# A nanobody against RidA, side chain by side chain

We start with a 116-residue nanobody, modelled with all three CDR loops and part of its framework resting against helices and loops of the bacterial enamine deaminase RidA.

The target: MRQKSIHIDKIGHSAPIPLACRIGPILATSGIMGRDADTGKMPEEAAGQVANCFRNLGLVLAEAGMDLGDVVRFTIYVKREEDREAINPVWLEHYPDPARRPARHVQVIDLRGAVLVQLEALAVAKEAS

The starting nanobody: EVKLVESGGGLVQPGGSLRLSCAASGSISGFAQMGWYRQTPGKQRDLVAWILSFGITQYGDSVKGRFTISRDNTKNTVYLQMNSLKPEDTAVYYCYGLARYSRLYWGQGTQVTVSS

Predicted starting complex, target first:
């Protein structure tokens, strides 16, 4: 079987979709939100949600045998224009070297309920690993 | 190999204070996030606090105002100052770090017991 679907209980989707799927070296995620993977709680502020999105992405990648160093591209969705401002402080913590940053695109969309930030990532596994 | 090692746990009376430390060893370029969770037997883990290297923090509701998280980026070390301790703070405290360009790591845990 080629698809390896990634599921993590407290941060999974209610829809019948995995958090991510890996085929060979390539992994693509579904929407990754900022719910705390241990408590199930959604932070009220965008900065907390962004931090949790990266933590949750790290968990998803680890389950697939990968890590945050394997990400090629982020697509980041925010609920409101002002929520954009929460991204860079966390982004720069994770990718401080400008020569080692993945591609990134940010868009404002109508996210549901308490969700202020959601990301998607495309990742490519290290060769021979 | 990256390892996180907690220290500073122990027995303390209600109203007392403790300071936990968690230091990383091994070859690593640093952590984007470090923090603490705690767990009592038979219960799920609870968020205590986390901190980014530039000082953005979040605290769990039950510890806000009593606990202070801080970090020393040059030593890859995170601290938790726990003041006004209560019996309900009794738990195993686990350190974590989300390493840059890498994965999340957990410590082995340190016991904190608050008892009269």
């Amino acid at each position: 079987m080629r698809q390896k679907s990634i599921h993590i209980d407290k941060i999974g989707h209610s829809a019948p979709i995995p958090l991510a799927c890996r085929i060979g070296p390539i992994l693509a995620t579904s929407g990754i939100m900022g719910r705390d993977a241990d408590t199930g709680k959604m932070p009220e502020e965008a900065a907390g949600q962004v931090a949790n999105c990266f933590r949750n992405l790290g968990l998803v990648l680890a389950e697939a045998g990968m890590d945050l160093g394997d990400v090629v591209r982020f697509t980041i969705y925010v609920k409101r224009e002002e929520d954009r401002e929460a991204i860079n402080p966390v982004w720069l913590e994770h990718y401080p070297d400008p020569a080692r940053r993945p591609a990134r695109h940010v868009q404002v969309i109508d996210l549901r309920g308490a969700v202020l930030v959601q990301l998607e990532a495309l990742a490519v596994a290290k060769e021979a690993s | 190999e990256v390892k996180l090692v907690e220290s500073g746990g122990g027995l303390v009376q209600p109203g007392g204070s403790l300071r936990l430390s968690c230091a990383a060893s091994g070859s690593i370029s640093g952590f984007a996030q470090m923090g603490w969770y705690r767990q009592t037997p038979g219960k799920q883990r609870d968020l205590v606090a986390w901190i980014l290297s530039f000082g953005i923090t979040q605290y769990g509701d039950s510890v806000k105002g009593r606990f202070t998280i801080s970090r020393d980026n040059t030593k890859n070390t995170v601290y938790l100052q726990m003041n006004s301790l209560k019996p309900e703070d009794t738990a195993v405290y686990y350190c974590y770090g989300l390493a840059r360009y890498s994965r999340l790591y957990w410590g082995q845990g340190t016991q904190v017991t608050v008892s009269s």

Every structure here is computer-generated, and every effect on binding is predicted from those structures, not measured. Numbering runs sequentially along each chain, with no antibody scheme.

CDR1 and CDR2 lie around the target's Ala51, Glu93 and His94. CDR3 reaches target Arg55, Leu68 and Pro96, while the framework meets target Asp36 and Asp38. Each trial edits the working design, the best nanobody so far.

## Around the target's helices

Trial 1 is Ala32→Tyr + Gln58→Asn. In CDR1, Ala32 rests against target Glu93 and His94; in CDR2, Gln58 grazes target Pro43 and Gly48. Predicted affinity falls sharply, and no reliable pose emerges. Tyrosine may be too large for the alanine's space, though either edit could be responsible.

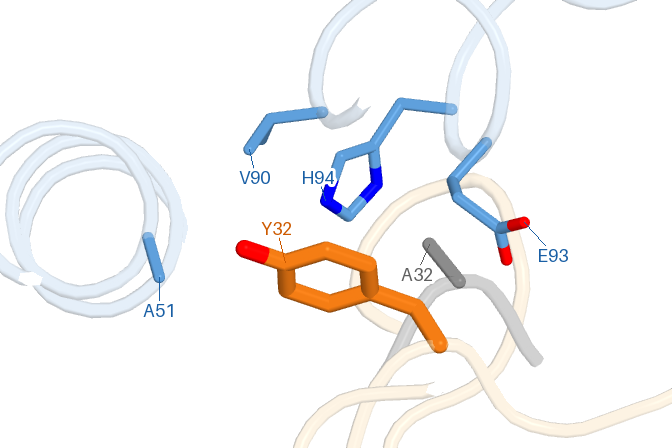
Ala32→Tyr beside target Glu93 and His94, with the old side chain gray, the new one orange and target residues blue. In every panel, a dashed line is a polar contact in that particular model; only those that persist from model to model count as bonds in the text.

Trial 2, Leu104→Asn, replaces a CDR3 leucine lying against target Arg55. Predicted affinity falls. Asparagine only skims target Arg55, Gly58 and Leu59, and although binder Trp106 gains contact with target Asp38, binder Gln33 and Gln44 lose hydrogen bonds. Leucine probably offers better nonpolar cover for the arginine's long stem.

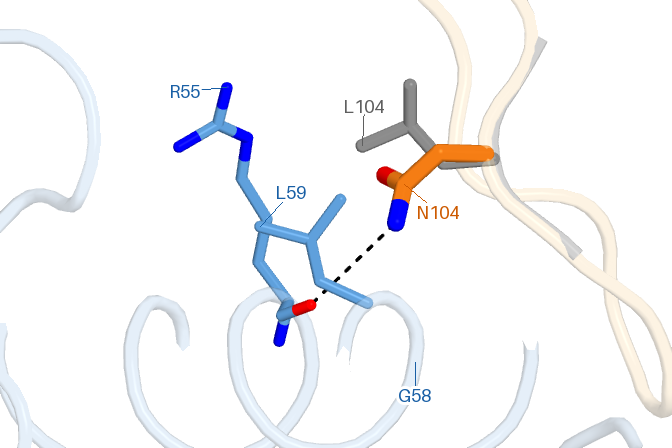
Leu104→Asn near target Arg55, Gly58 and Leu59.

Trial 3 is Trp50→Asp + Arg100→Lys. CDR2's Trp50 covers target Gly48 and Ala51. CDR3's Arg100 touches target Pro96 and holds Glu93 by a salt bridge and a hydrogen bond to its backbone. Predicted affinity rises, and this becomes the working design.

Asp50 just brushes target Asn52, Lys100 lies against Glu93 and Pro96, and binder Leu98 gains target Phe54. Removing the bulky tryptophan may let the nanobody settle differently, but we cannot separate the two edits.

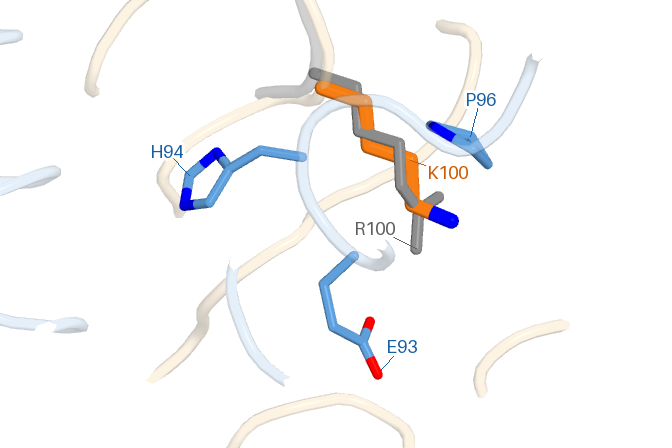
Arg100→Lys beside target Glu93, His94 and Pro96.

## CDR3 and the target's backbone

Trial 4 is Ile56→Thr + Ser102→Pro. CDR2's Ile56 grazes target Ala47 and Pro89, while CDR3's Ser102 makes a backbone-to-backbone hydrogen bond with target Leu68. We get a large fall in predicted affinity, with no dependable pose. Proline lacks an amide hydrogen and restricts the backbone, so it plausibly disrupts that pairing.

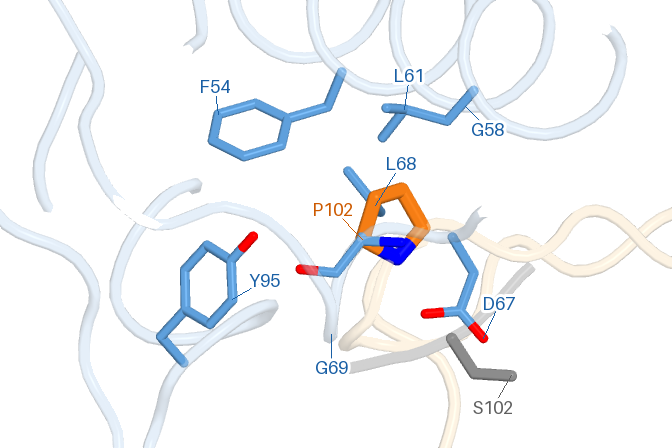
Ser102→Pro, overlaid on the earlier pose, near target Leu68 and Gly69.

Trial 5, Tyr101→Val + Ser102→Met, changes that serine and its neighbor. Tyr101 pairs its backbone with target Gly69, nestles against target Tyr95, Pro96 and Arg100, and hydrogen-bonds to the backbone of target Asp97. Predicted affinity falls steeply, leaving the placement uncertain. Valine probably cannot fill the ring's space, though methionine may contribute.

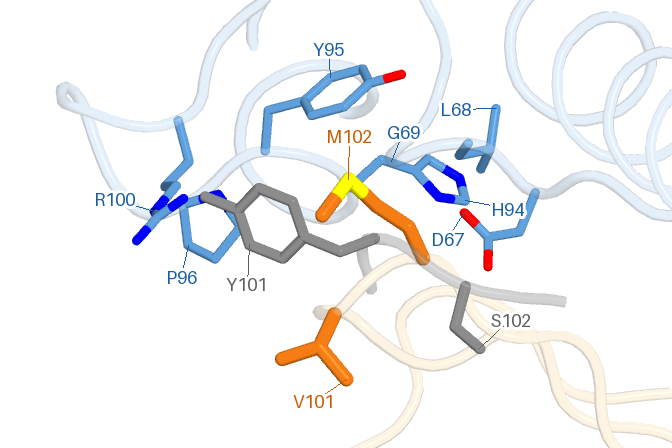
Tyr101→Val + Ser102→Met among target Leu68, Gly69, Tyr95 and Pro96.

## Between target Ala51 and His94

Trial 6 is Gln33→Ala + Leu98→Ile. CDR1's Gln33 hydrogen-bonds to target His94 and the backbone of Ala51; CDR3's Leu98 sits among target Phe54, Arg55, Leu68 and His94. Predicted affinity falls far, and the model finds no trustworthy arrangement. Alanine cannot make those side-chain bonds, and isoleucine branches earlier than leucine; either could matter.

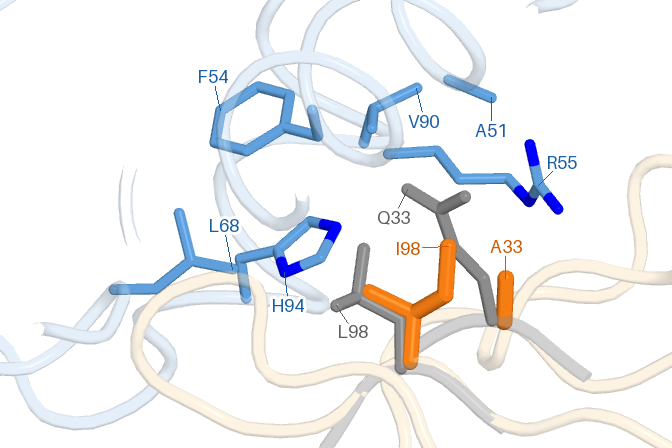
Gln33→Ala + Leu98→Ile, overlaid on the earlier pose, near target Ala51, Phe54 and His94.

Trial 7, Gln33→Met, alters only that bridge between Ala51 and His94. The fall in predicted affinity is large, and the new contacts are unresolved. Methionine is about glutamine's size, which suggests that the amide's hydrogen bonding is what counts.

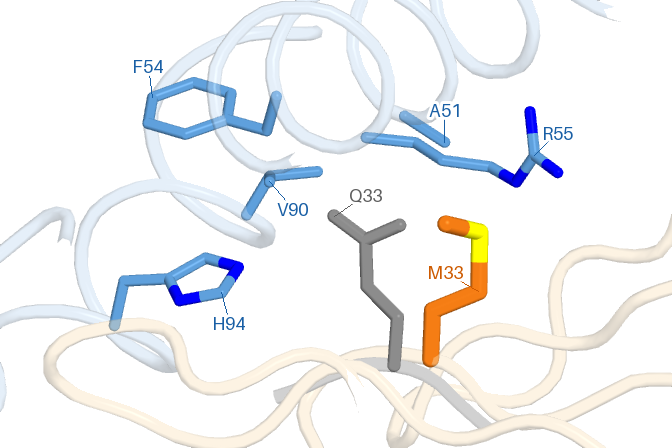
Gln33→Met beside target Ala51 and His94.

Trial 8 is Asp50→Glu + Leu52→Phe, both in CDR2. Asp50 skims target Asn52, and Leu52 currently leans on target Ala51. The result is a rise in predicted affinity, so both edits carry forward.

Glu50 lightly meets target Asn52 and Arg55, and Phe52 covers Gly48 and Ala51. In the binder's framework, Tyr37 gains a hydrogen bond to target Arg55, and Gln44 one to the backbone of target Asp38. The longer acid's reach toward the arginine may help, as may the ring lying over small residues.

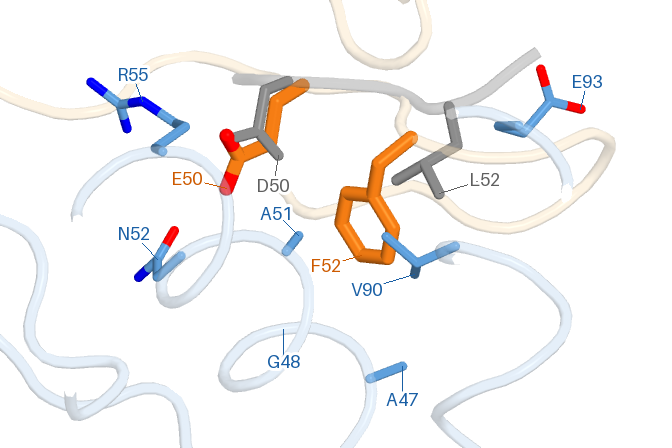
Asp50→Glu + Leu52→Phe near target Gly48, Ala51, Asn52 and Arg55.

Trial 9 is Leu98→Val + Ala99→Ser. Leu98 still sits among target Phe54, Arg55, Leu68 and His94, while Ala99 hardly reaches Leu68. Predicted affinity falls heavily, without a clear pose. Valine may be too short for this hollow, although the serine's effect is unknown.

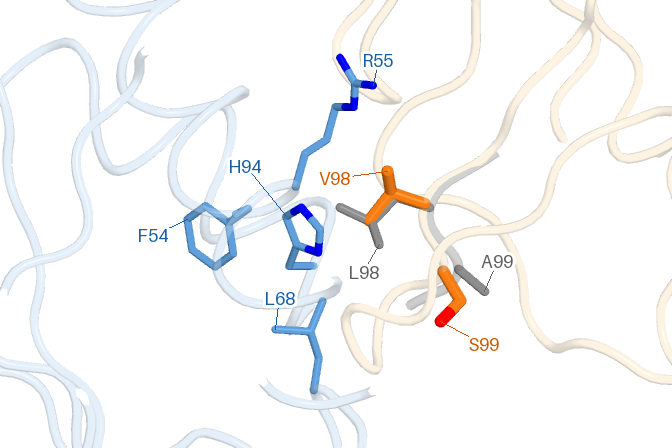
Leu98→Val + Ala99→Ser, overlaid on the earlier pose, near target Phe54, Arg55, Leu68 and His94.

## The target's stretch from Pro89 to Arg100

Trial 10, Tyr101→Arg, exchanges the ring that lies against target Tyr95, Pro96 and Arg100. Predicted affinity falls sharply. No pose is convincing, but a positive charge beside the target's own arginine seems a poor substitute for aromatic packing.

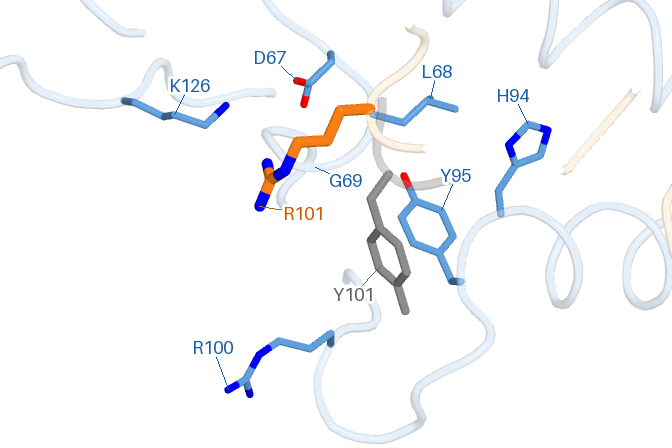
Tyr101→Arg near target Gly69, Tyr95 and Arg100.

Trial 11 is Ala32→Ser + Tyr101→Phe. It adds a hydroxyl beside target Glu93 and His94, and removes one from the tyrosine that bonds to the backbone of target Asp97 and Arg100. These small edits bring a large fall in predicted affinity and an uncertain pose. Lost hydrogen bonding, crowding at position 32, or both could explain it.

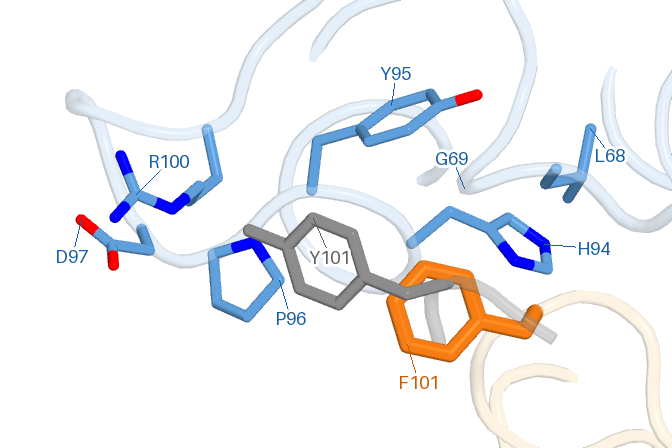
Tyr101→Phe beside target Tyr95, Pro96, Asp97 and Arg100.

Trial 12 is Gln33→Trp + Lys100→Arg. Gln33 bridges target Ala51 and His94, and Lys100 by now forms a salt bridge with target Glu93. Predicted affinity falls steeply, and the variant cannot be placed reliably. Since arginine was accommodated in the starting design, the bulky tryptophan is the likelier cause.

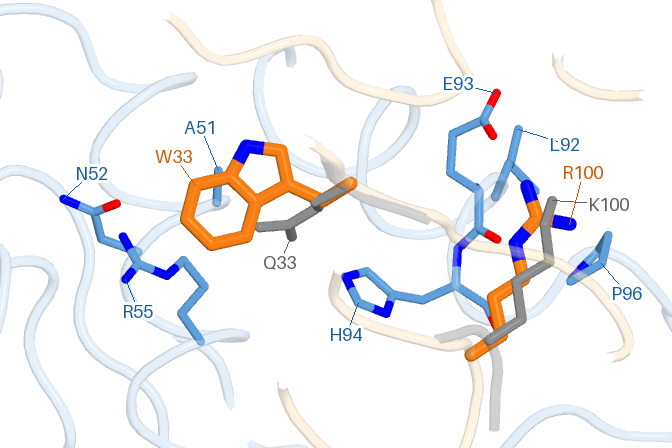
Gln33→Trp + Lys100→Arg, overlaid on the earlier pose, near target Ala51, Glu93 and His94.

Trial 13 is Ser53→Asn + Tyr96→Gln. CDR2's Ser53 touches target Glu93 and bonds to the backbone of Pro89; CDR3's Tyr96 lies against target Arg55. Predicted affinity falls a long way. With no credible pose, contacts cannot tell us whether the larger asparagine or the missing ring is responsible.

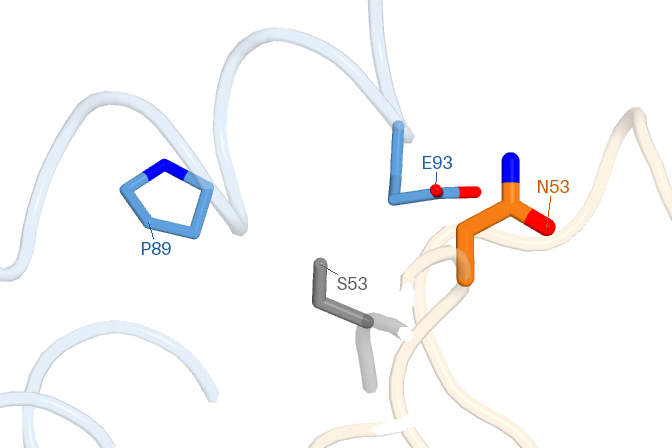
Ser53→Asn, overlaid on the earlier pose, beside target Pro89 and Glu93.

## Where CDR1 and CDR2 meet the helices

Trial 14 is Ala32→Gln + Phe52→Asn. The alanine abuts target Glu93 and His94, and the phenylalanine covers target Gly48 and Ala51. We see predicted affinity fall sharply, with the docking unresolved. Glutamine may crowd its site, while asparagine may suit a nonpolar patch poorly.

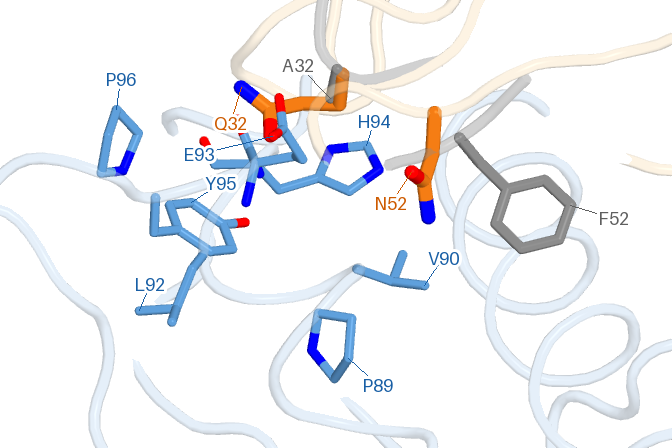
Ala32→Gln + Phe52→Asn, overlaid on the earlier pose, near target Val90, Glu93 and His94.

Trial 15, Ala32→Thr, changes only the residue against Glu93 and His94. Predicted affinity falls heavily, and no firm pose results. Apparently even a small branched, polar side chain is hard to fit here.

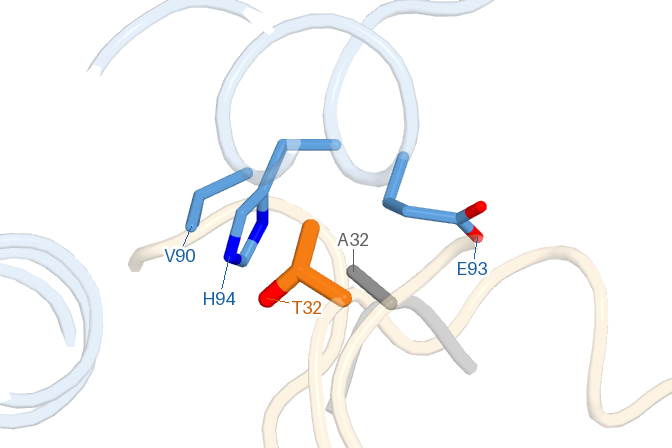
Ala32→Thr, overlaid on the earlier pose, beside target Val90, Glu93 and His94.

Trial 16, Phe52→Val, replaces the ring over target Gly48 and Ala51. Predicted affinity rises, and valine joins the working design.

Val52 rests against target Val90 and Glu93. Binder Glu50 now forms a salt bridge with target Arg55, and binder Gln58 meets target Gly48. There are costs: binder Gln44 leaves target Asp38, binder Tyr37 loses its packing against Arg55, and binder Arg45 approaches the similarly charged target Lys10. The smaller side chain probably lets CDR2 settle so that the salt bridge can close.

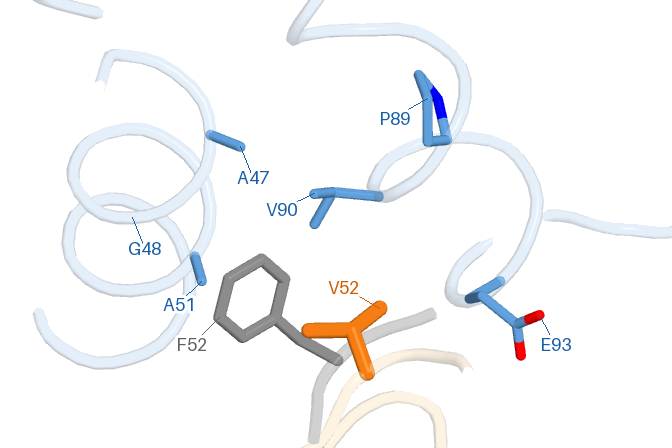
Phe52→Val among target Gly48, Ala51, Val90 and Glu93.

## The tip of CDR3

Trial 17 repeats Tyr101→Arg in this new setting, where the tyrosine still lies against target Tyr95, Pro96 and Arg100. Again predicted affinity falls sharply, with no reliable pose, suggesting that the CDR2 edit does not relieve the mismatch.

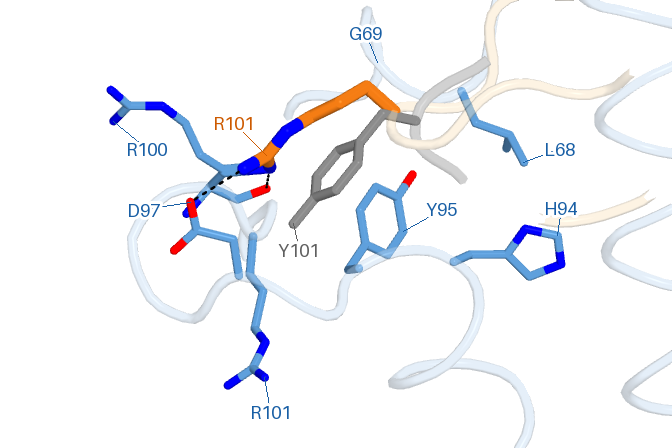
Tyr101→Arg near target Tyr95, Asp97, Arg100 and Arg101.

Trial 18, Tyr101→Asn, replaces the same ring, which also bonds to the backbone of target Asp97. A large fall in predicted affinity follows, and the placement is uncertain. Asparagine can hydrogen-bond, but probably lacks tyrosine's reach and broad face.

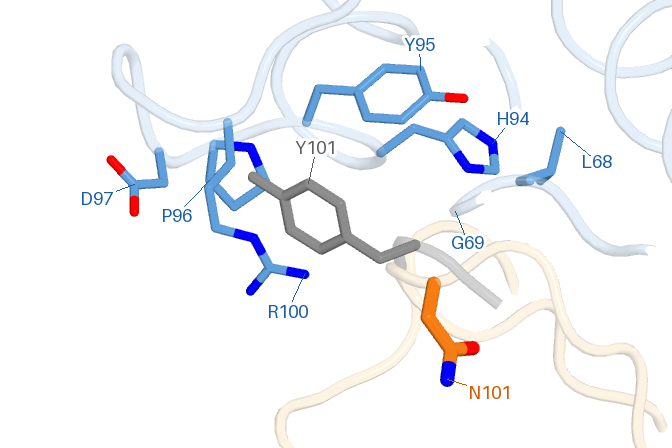
Tyr101→Asn, overlaid on the earlier pose, near target Tyr95, Pro96 and Asp97.

## The whole interface

The best design comes from trial 16. It differs from the start by Trp50→Glu + Leu52→Val + Arg100→Lys, with far higher predicted affinity and a confidently modelled interface.

Its sequence: EVKLVESGGGLVQPGGSLRLSCAASGSISGFAQMGWYRQTPGKQRDLVAEIVSFGITQYGDSVKGRFTISRDNTKNTVYLQMNSLKPEDTAVYYCYGLAKYSRLYWGQGTQVTVSS

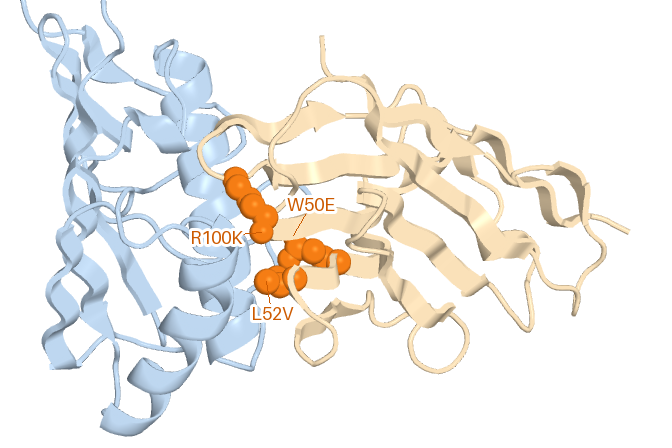
The final complex, with the target pale blue, the binder pale orange and side chains that differ from the start as orange spheres.

So what does RidA want from a binder? The predictions favor a tiny Ala32 against target Glu93 and His94, a Gln33 amide bridging target Ala51 and His94, and a Tyr101 ring against the target's Pro96 loop. Single edits support each of these, along with a nonpolar Leu104. Paired edits suggest, less firmly, keeping Leu98 in its hollow and Ser102's backbone paired with target Leu68.

The room for change lies mainly in CDR2, where the predictions favor an acid at position 50 long enough to reach target Arg55, and a compact hydrophobic residue at 52. The best design also keeps a positive charge at 100, facing target Glu93. The predictions argue against enlarging Ala32, removing Gln33's amide, or trading Tyr101 for a short or positively charged side chain.